# Mutating a minibinder against a PIN domain protein

The target is a PIN domain-containing protein from Candidatus Gottesmanbacteria.

Target sequence: MMIISGKKYLLDTNILVYSQDKKSAKHKRTLEIIDDLEEKASTIFLTVQNLLEYSAVFSRHFKISKKEIAKDLDLFSQRSNLRVLYPNEAVFKSFISLMNSEPKIYVYDLFLVAYMKTYKIKTIISDDTDFEEIKDIEVLNPF

Starting binder: HPPTLEEYDDAFEFVMNNPDYLRDVARLGDGAERLVAIFRFFRDYMRYLLNEAGDPERAAQVKAILNHIQDLLIEIPEAQ

Predicted starting complex, target first:
């Protein structure tokens, strides 16, 4: 696994979920990679989409209250090496273009790729093999 | 020894009063190493502000410093 100092990464929602699910077999390794990136002052980006998906998972699957989920979202935004990206017109136009050029890829993944292209983020941290089919992005699977 | 609260506060004020400082550090031959060390210093200060002092307003200002350091590190070329 290659972690390069001072680089930027997008974090897939599943990885964020593992970081908060103490019962996941991937929990410990997820915390290690986030901590390693922090020590190198690398930037981990989250998107509003990731935060919404996280919220849905924890409210529907884990039955966690909205108040507790909101505390998690605040803590993510305040973590030293995490930064939240917001959609804008460029992200949306990139998404539309990707829907036309990548018809076989799920729209949720294409929207994350639209963020990556707009903000010039080349690497997504994910254990989802679907991202490997997308041109011009790298997938870092920490597991 | 770990930094004192006064040392954290003095470093914060120095950075805020010298807006070119971090950019100047980035231009040094060992700028990446120095910026990573400064990042860790302010990360520890931010943790203290949030967890011990209960000062989220100052913690937000320190977060802006951390973001700036991250931006500078992104622009430094990695090993060839």
């Amino acid at each position: 696994m290659m972690i390069i100092s001072g680089k930027k990464y997008l974090l897939d929602t599943n990885i964020l979920v593992y970081s908060q699910d103490k019962k996941s077999a991937k929990h410990k390794r997820t915390l290690e990679i986030i901590d390693d990136l922090e020590e190198k002052a690398s930037t981990i980006f989250l998107t509003v989409q990731n935060l919404l998906e996280y919220s849905a998972v924890f409210s529907r699957h884990f039955k966690i209250s909205k108040k507790e989920i909101a505390k998690d979202l605040d803590l993510f935004s305040q973590r030293s090496n995490l930064r939240v990206l917001y959609p804008n017109e460029a992200v949306f136009k990139s998404f539309i273009s990707l829907m036309n050029s990548e018809p076989k890829i799920y729209v949720y993944d294409l929207f994350l790729v639209a963020y990556m292209k707009t903000y010039k983020i080349k690497t997504i941290i994910s254990d989802d093999t679907d991202f490997e089919e997308i041109k011009d992005i790298e997938v870092l699977n920490p597991f | 020894h770990p930094p004192t609260l006064e040392e954290y506060d003095d470093a914060f004020e120095f950075v805020m009063n010298n807006p070119d400082y971090l950019r100047d550090v980035a231009r040094l031959g060992d700028g990446a190493e120095r910026l990573v060390a400064i990042f860790r210093f302010f990360r520890d200060y931010m943790r203290y502000l949030l967890n011990e002092a209960g000062d989220p307003e100052r913690a937000a200002q320190v977060k802006a410093i951390l973001n700036h350091i991250q931006d500078l590190l992104i622009e430094i070329p990695e090993a060839q």

Every structure and binding outcome here is predicted, not measured.

## Step 1

With the starting binder as our template, would you expect Arg40 to Tyr, Met46 to Gln and Leu50 to Tyr to help it engage the target?

Prediction: No, they should greatly hinder engagement. In the template's third helix, Arg40 forms a salt bridge with target Glu39, while Met46 and Leu50 rest against target Gln78. The variant cannot be placed reliably, perhaps partly because tyrosine lacks arginine's charge.

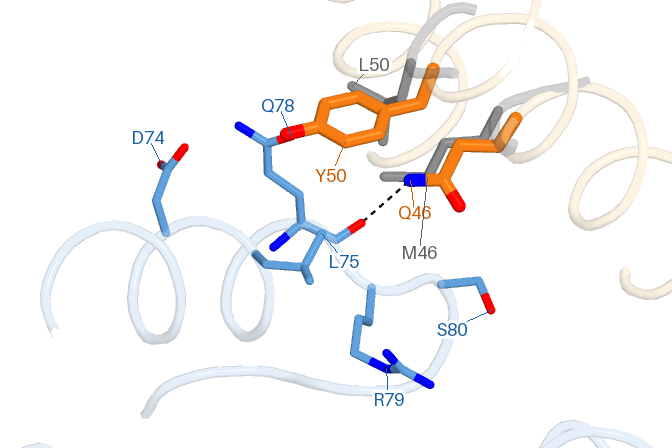
Met46 to Gln and Leu50 to Tyr near target Gln78, with old side chains gray, new ones orange and target residues blue. These views use one predicted model apiece and draw its polar contacts as dashes; the text follows the consensus of the predictions, so the two can differ.

## Step 2

Is the variant with Asn67 to Asp, Gln70 to Leu and Ile74 to Glu, all in helix 4, better, worse or tied?

Prediction: Worse. Asp67 gains a salt bridge to target Arg83, and Glu74 keeps isoleucine's contact with target Lys8. But Leu70 cannot make glutamine's hydrogen bonds to target Ser42, Thr43 and Arg83, and binder Lys63 loses backbone bonds to target Arg79 and Ser80.

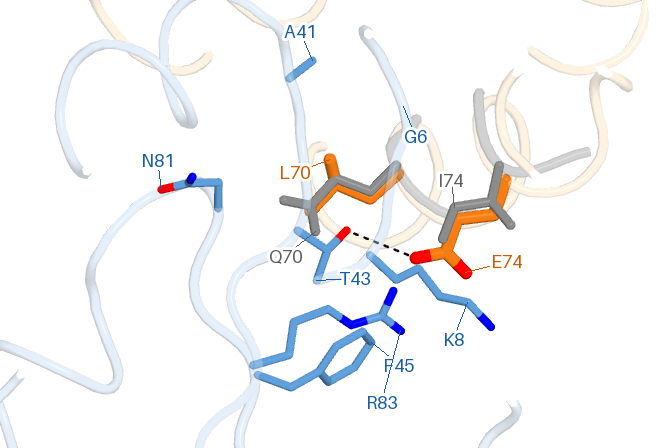
Gln70 to Leu and Ile74 to Glu near target Lys8, Thr43 and Arg83.

## Step 3

Suppose Phe39 to Tyr, Gln70 to Leu and Ile74 to Met were present. Would binding be poorer?

Prediction: Yes, poorer. Tyr39, in helix 3, hydrogen-bonds to target Ser80 but loses phenylalanine's contacts with target Glu38 and Asn81. Leu70 again sheds hydrogen bonds, and Met74's added reach to target Phe45 apparently cannot compensate.

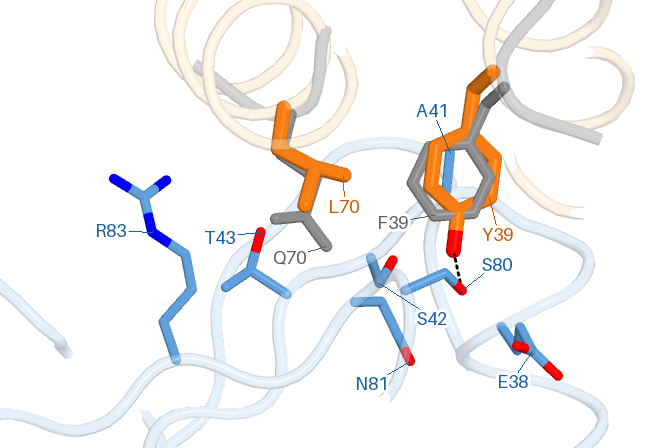
Gln70 to Leu and Phe39 to Tyr near target Ala41, Ser80 and Asn81.

## Step 4

May I ask whether Arg47 to Ser, Leu73 to Met and Glu78 to Gly are bad news for binding?

Prediction: Yes, bad news. Met73 reaches target Ser5, where leucine only grazed the surface. But shortening the other two removes Arg47's salt bridge from helix 3 to target Glu38 and Glu78's contact from helix 4 with target Lys7.

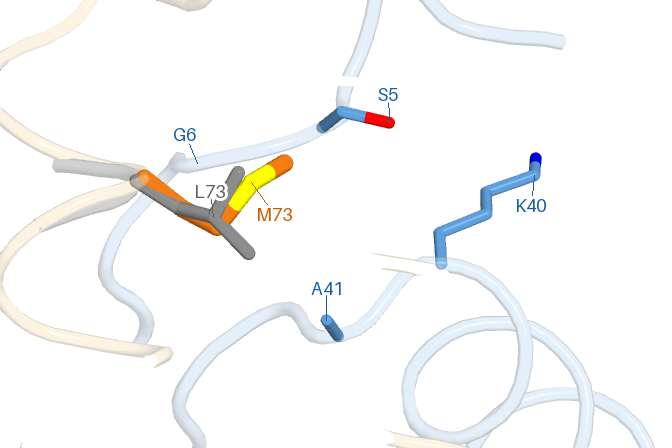
Leu73 to Met near target Ser5 and Gly6.

## Step 5

Judge Arg47 to Phe, Leu50 to Ile and Leu66 to Val: does binding drop?

Prediction: Yes, steeply, with no dependable complex. Phenylalanine cannot pair with target Glu38, and the beta-branched replacements may fit less well where the leucines meet target Gln78 and Ser80.

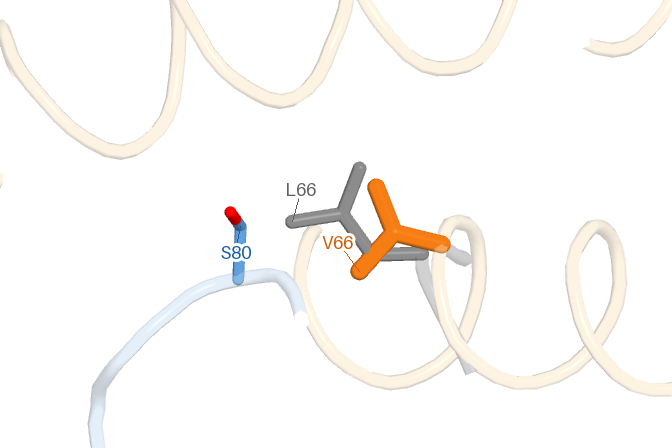
Leu66 to Val beside target Ser80.

## Step 6

Would you expect Arg47 to Tyr, Gln70 to Val and Glu78 to Gln to help engagement?

Prediction: No, they should hinder it severely. The binder's placement becomes uncertain, plausibly because two charges that complement the target vanish along with Gln70's hydrogen bonds.

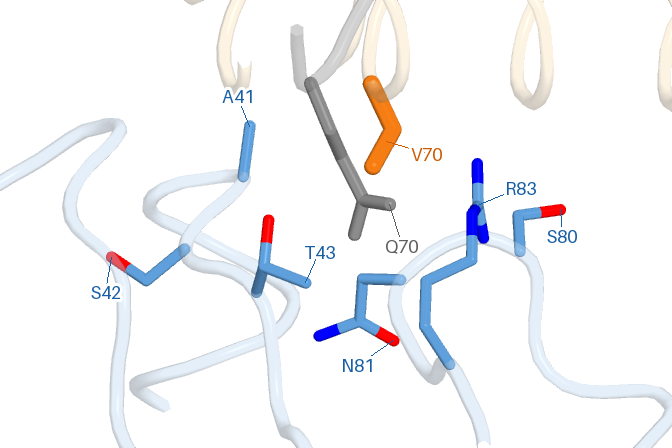
Gln70 to Val near target Ser42, Thr43 and Arg83.

## Step 7

Tag the variant with Arg40 to Gln, Ile74 to Val and Glu78 to Lys: better, worse or tie?

Prediction: Far worse, with no trustworthy binding mode. Gln40 cannot form a salt bridge with target Glu39, Val74 offers target Lys8 less surface, and Lys78 may be repelled by target Lys7.

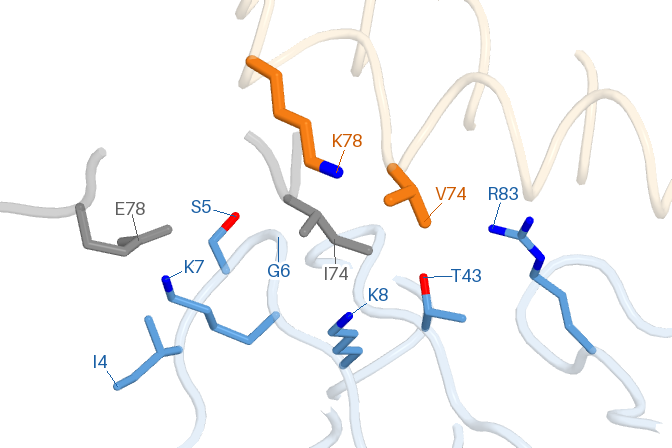
Ile74 to Val and Glu78 to Lys, overlaid on the template's pose near target Lys7 and Lys8.

## Step 8

Suppose helix 4 carried Asp71 to Glu, Leu73 to Phe and Glu78 to Tyr. Would binding be poorer?

Prediction: Yes, much poorer, and the docking is unresolved. Glu71 keeps the charge that pairs with target Arg83 but lengthens its reach, while two aromatic rings might crowd the target's loop around Gly6.

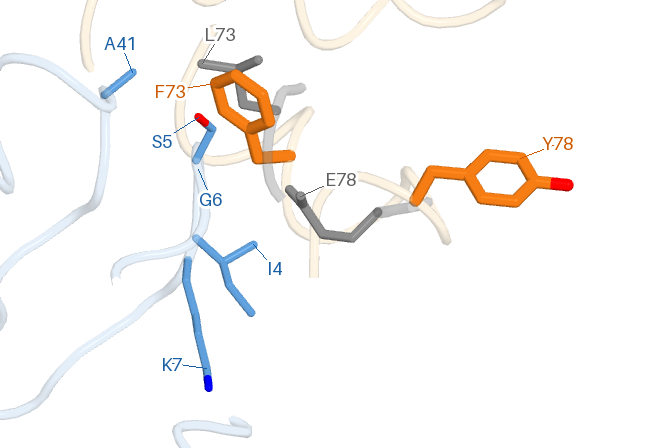
Glu78 to Tyr and Leu73 to Phe near target Gly6 and Lys7.

## Step 9

Are Arg47 to Gln, Gln70 to Ile and Asp71 to Ala bad news for binding?

Prediction: Yes, very bad news. No convincing complex emerges, probably because neutral side chains cannot sustain the salt bridges to target Glu38 and Arg83.

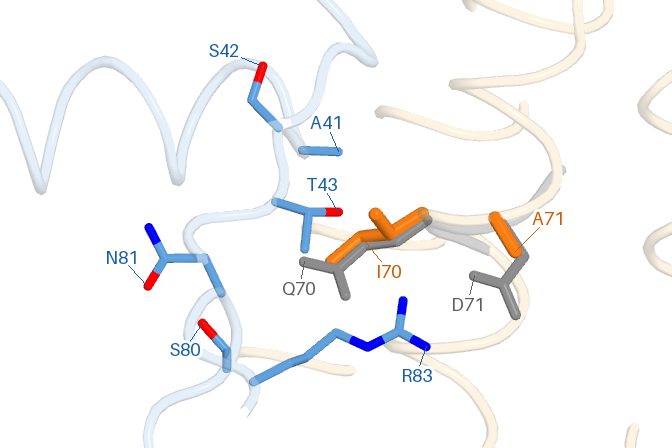
Gln70 to Ile and Asp71 to Ala, overlaid on the template's pose near target Thr43 and Arg83.

## Step 10

Judge Arg43 to His, Asn67 to Gln and Gln70 to Tyr: does binding drop?

Prediction: Yes, sharply, leaving the arrangement in doubt. From helix 3, Arg43 touches target Glu38 and Ser80 and pairs with target Glu39, a job that shorter, mostly neutral histidine seems unsuited to. The other mutations add bulk beside target Arg83.

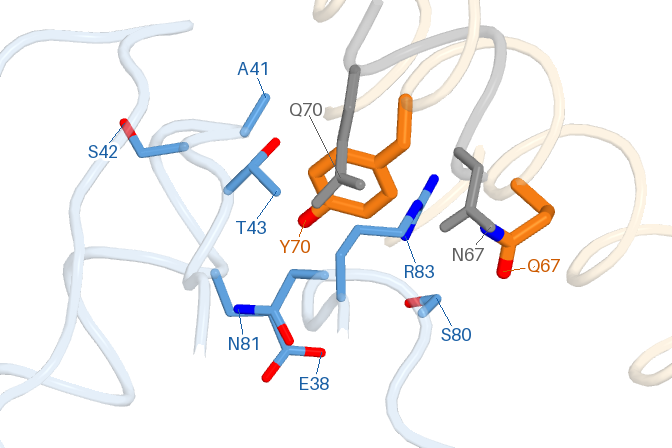
Gln70 to Tyr and Asn67 to Gln near target Thr43 and Arg83.

## Step 11

Would you expect Asn67 to Gly, Gln70 to Asp and Glu78 to Val to help engagement?

Prediction: No, they should hinder it badly, with no settled position. Glycine may loosen helix 4 where Asn67 meets target Arg83, aspartate may fall short of Gln70's partners, and valine removes a charge near target Lys7.

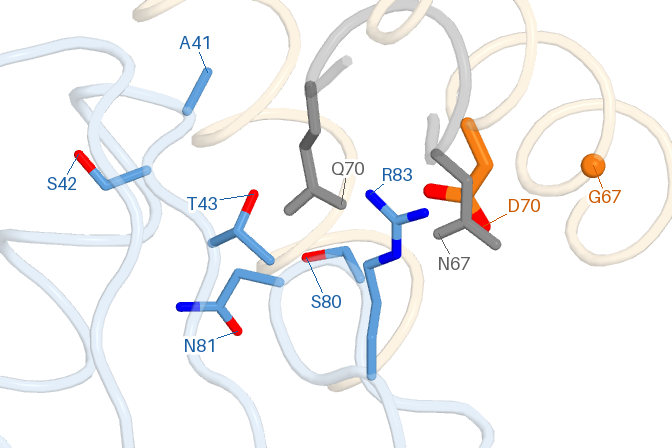
Gln70 to Asp and Asn67 to Gly, overlaid on the template's pose near target Thr43 and Arg83.

## Step 12

Tag the variant with Asp9 to Glu, Met46 to Tyr and Arg47 to Lys: better, worse or tie?

Prediction: Far worse, without a credible docking. Asp9, in helix 1, has no lasting target contact. Tyrosine's bulk near target Gln78 or lysine's shorter reach toward target Glu38 could matter, but the cause is unclear.

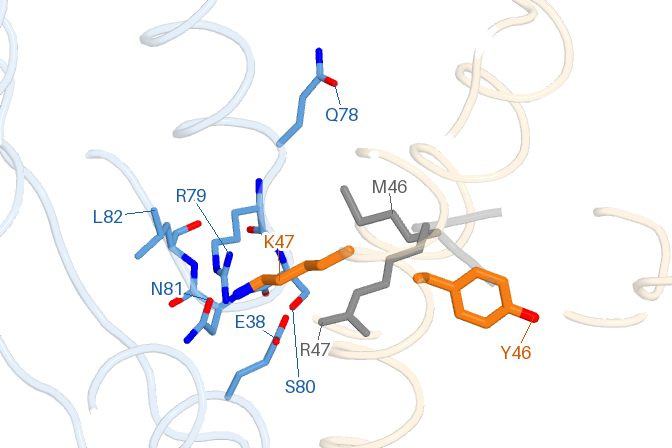
Met46 to Tyr and Arg47 to Lys, overlaid on the template's pose near target Glu38 and Gln78.

## Step 13

Suppose Met46 to His, Pro56 to Leu and Gln70 to Leu were present. Would binding be poorer?

Prediction: No, about as good as before. His46 hydrogen-bonds to target Ser80 and the Gln78 backbone, perhaps offsetting the bonds Leu70 gives up. Position 56, in helix 4, stays off the interface. The template is unchanged.

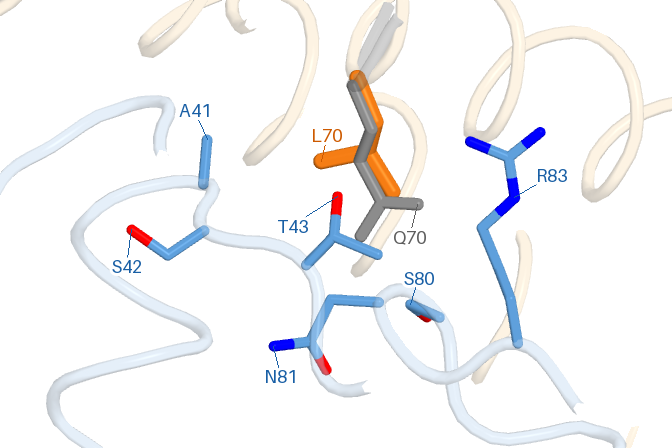
Gln70 to Leu near target Ala41 and Asn81.

## Step 14

May I ask whether Arg43 to Met, Gln70 to Glu and Leu73 to Ile are bad news for binding?

Prediction: Yes, very bad news, and the placement is unreliable. Methionine cannot pair with target Glu39, and glutamate cannot donate a hydrogen bond to the target's Ser42 backbone. Leu73 has little contact to lose.

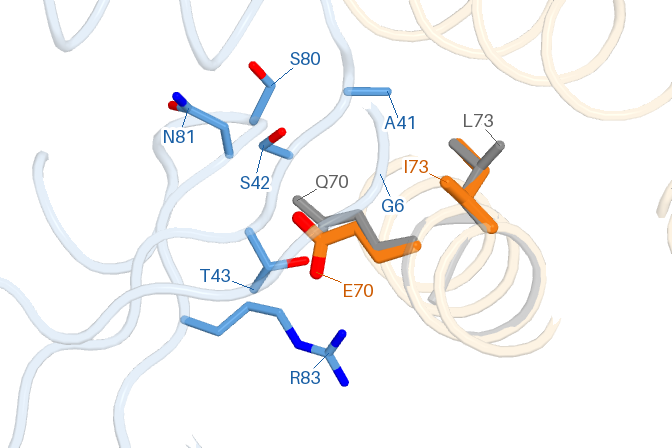
Gln70 to Glu and Leu73 to Ile, overlaid on the template's pose near target Gly6 and Ser42.

## Step 15

Judge Pro56 to Leu, Gln70 to Leu and Pro77 to His: does binding drop?

Prediction: No, it climbs. Leu70 trades hydrogen bonds for close contact with target Ala41 and Asn81, and Leu56 stays clear. His77, in helix 4, lies against target Gly6 and Lys7, which proline did not hold, and binder Glu78 gains a salt bridge to target Lys8. Step 13 shares both leucines, suggesting that His77 helps, although position 46 also differs. This variant becomes the template.

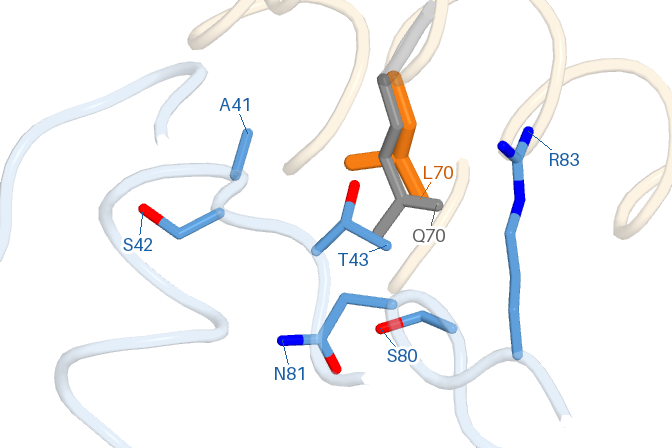
Gln70 to Leu near target Ala41, Thr43 and Asn81.

## Step 16

Would you expect Arg47 to Met, Asp71 to Leu and Glu78 to Tyr to help engagement?

Prediction: No, they should greatly hinder it. No clear complex forms, probably because the charges pairing with target Glu38, Arg83 and Lys8 all disappear.

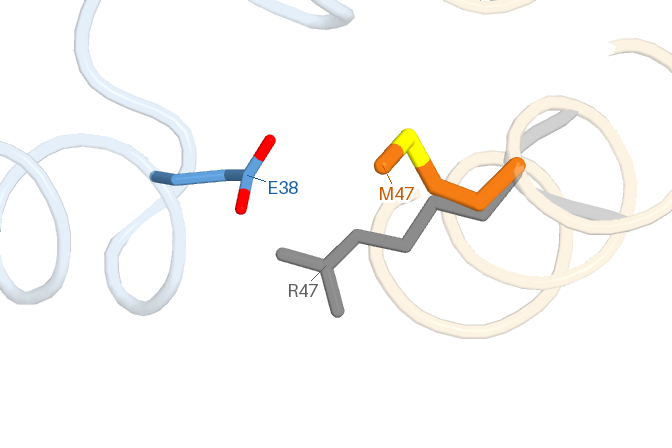
Arg47 to Met, overlaid on the template's pose beside target Glu38.

## Step 17

Tag the variant with Ala37 to Glu, Met46 to Glu and Glu57 to Ala: better, worse or tie?

Prediction: Better. Glu46 exchanges methionine's contact with target Gln78 for a hydrogen bond to target Ser80, whose hydroxyl suits a carboxylate. Binder Lys63 shifts its bonding from the target's Ser80 and Leu82 backbone to Gln78. Positions 37 and 57 make no lasting contact, though they could help indirectly. All three mutations join the template.

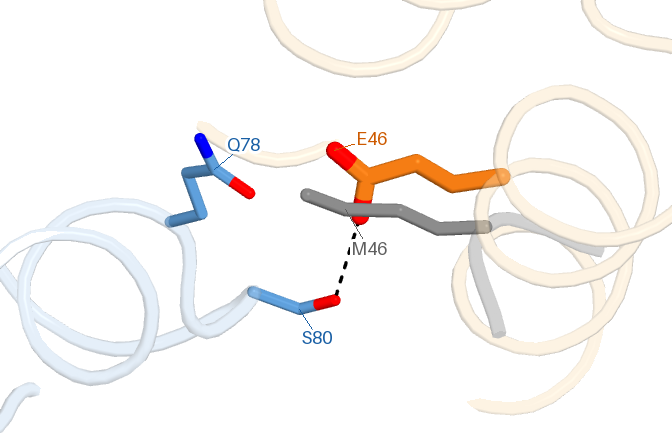
Met46 to Glu near target Gln78 and Ser80.

## Step 18

Suppose Glu46 to Tyr, Glu52 to Ile and His77 to Pro were present. Would binding be poorer?

Prediction: Yes, poorer. Tyr46 bonds to the target's Gln78 backbone but loses the hydrogen bond to Ser80, and position 52 remains off the interface. With Pro77 back, the contacts with target Gly6 and Lys7 vanish, as does binder Glu78's salt bridge, again hinting that histidine helps.

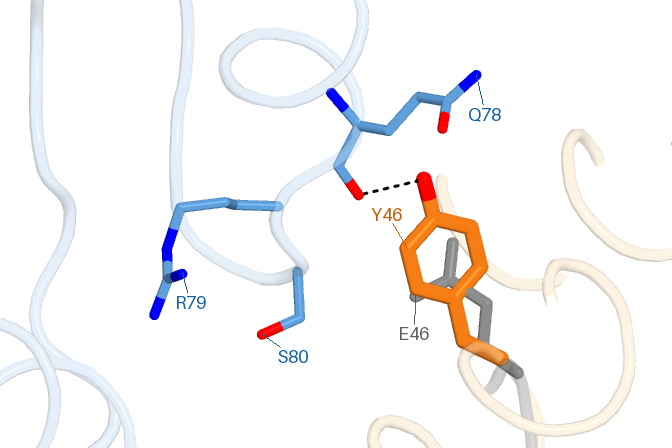
Glu46 to Tyr near target Gln78 and Ser80.

## Step 19

Are Arg43 to Ser, Glu46 to Ala and Asp71 to Leu bad news for binding?

Prediction: Yes, very bad news, with no reliable fit. The replacements cannot keep Arg43's salt bridges to target Glu38 and Glu39, Glu46's bond to target Ser80, or Asp71's pairing with target Arg83.

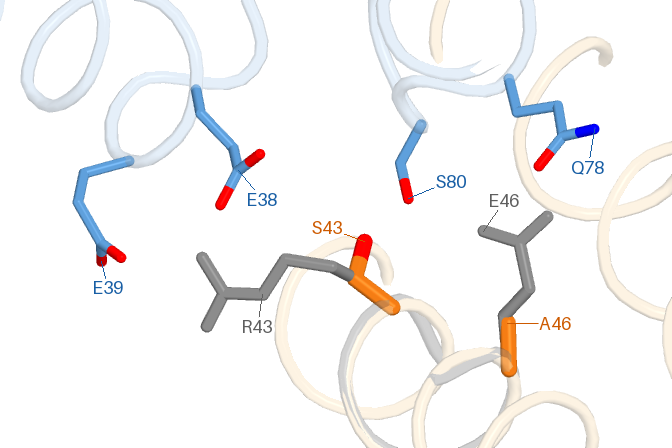
Arg43 to Ser and Glu46 to Ala, overlaid on the template's pose near target Glu38, Glu39 and Ser80.

## What the predictions favor

The best design comes from step 17 and carries Ala37 to Glu, Met46 to Glu, Pro56 to Leu, Glu57 to Ala, Gln70 to Leu and Pro77 to His. It is predicted to bind far better than the starting binder, with a confidently modelled interface.

Final binder: HPPTLEEYDDAFEFVMNNPDYLRDVARLGDGAERLVEIFRFFRDYERYLLNEAGDLARAAQVKAILNHILDLLIEIHEAQ

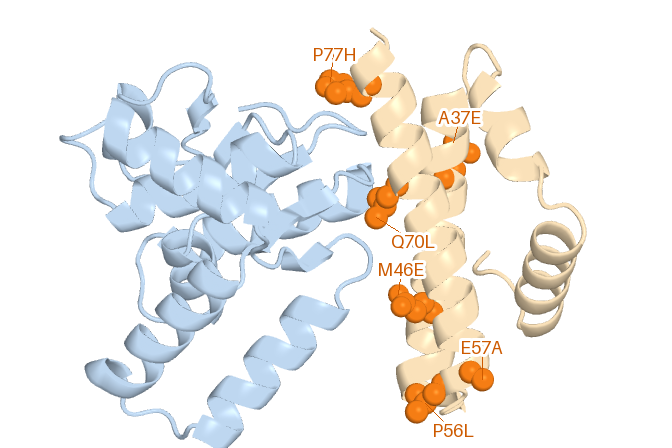
The final complex, with the target pale blue, the binder pale orange and the mutated side chains as orange spheres.

The predictions favor matching charges. On helix 3, arginines at 40, 43 and 47 meet the target's acidic Glu38 and Glu39. On helix 4, Asp71 and Glu78 meet the target's basic Arg83 and Lys8.

Between these, they favor a hydrogen-bonding side chain at 46 facing target Ser80, with Lys63 and Asn67 supplying further hydrogen bonds. Nonpolar Val36, Phe39, Leu70 and Ile74 provide close contact, although Leu70 also appears in poorer variants, and His77 extends the interface to the target's Gly6 loop.

Above all, avoid disturbing the five charged anchors. Every variant that replaces one is predicted to bind worse, though mutations always come in threes, so no single position's share is established.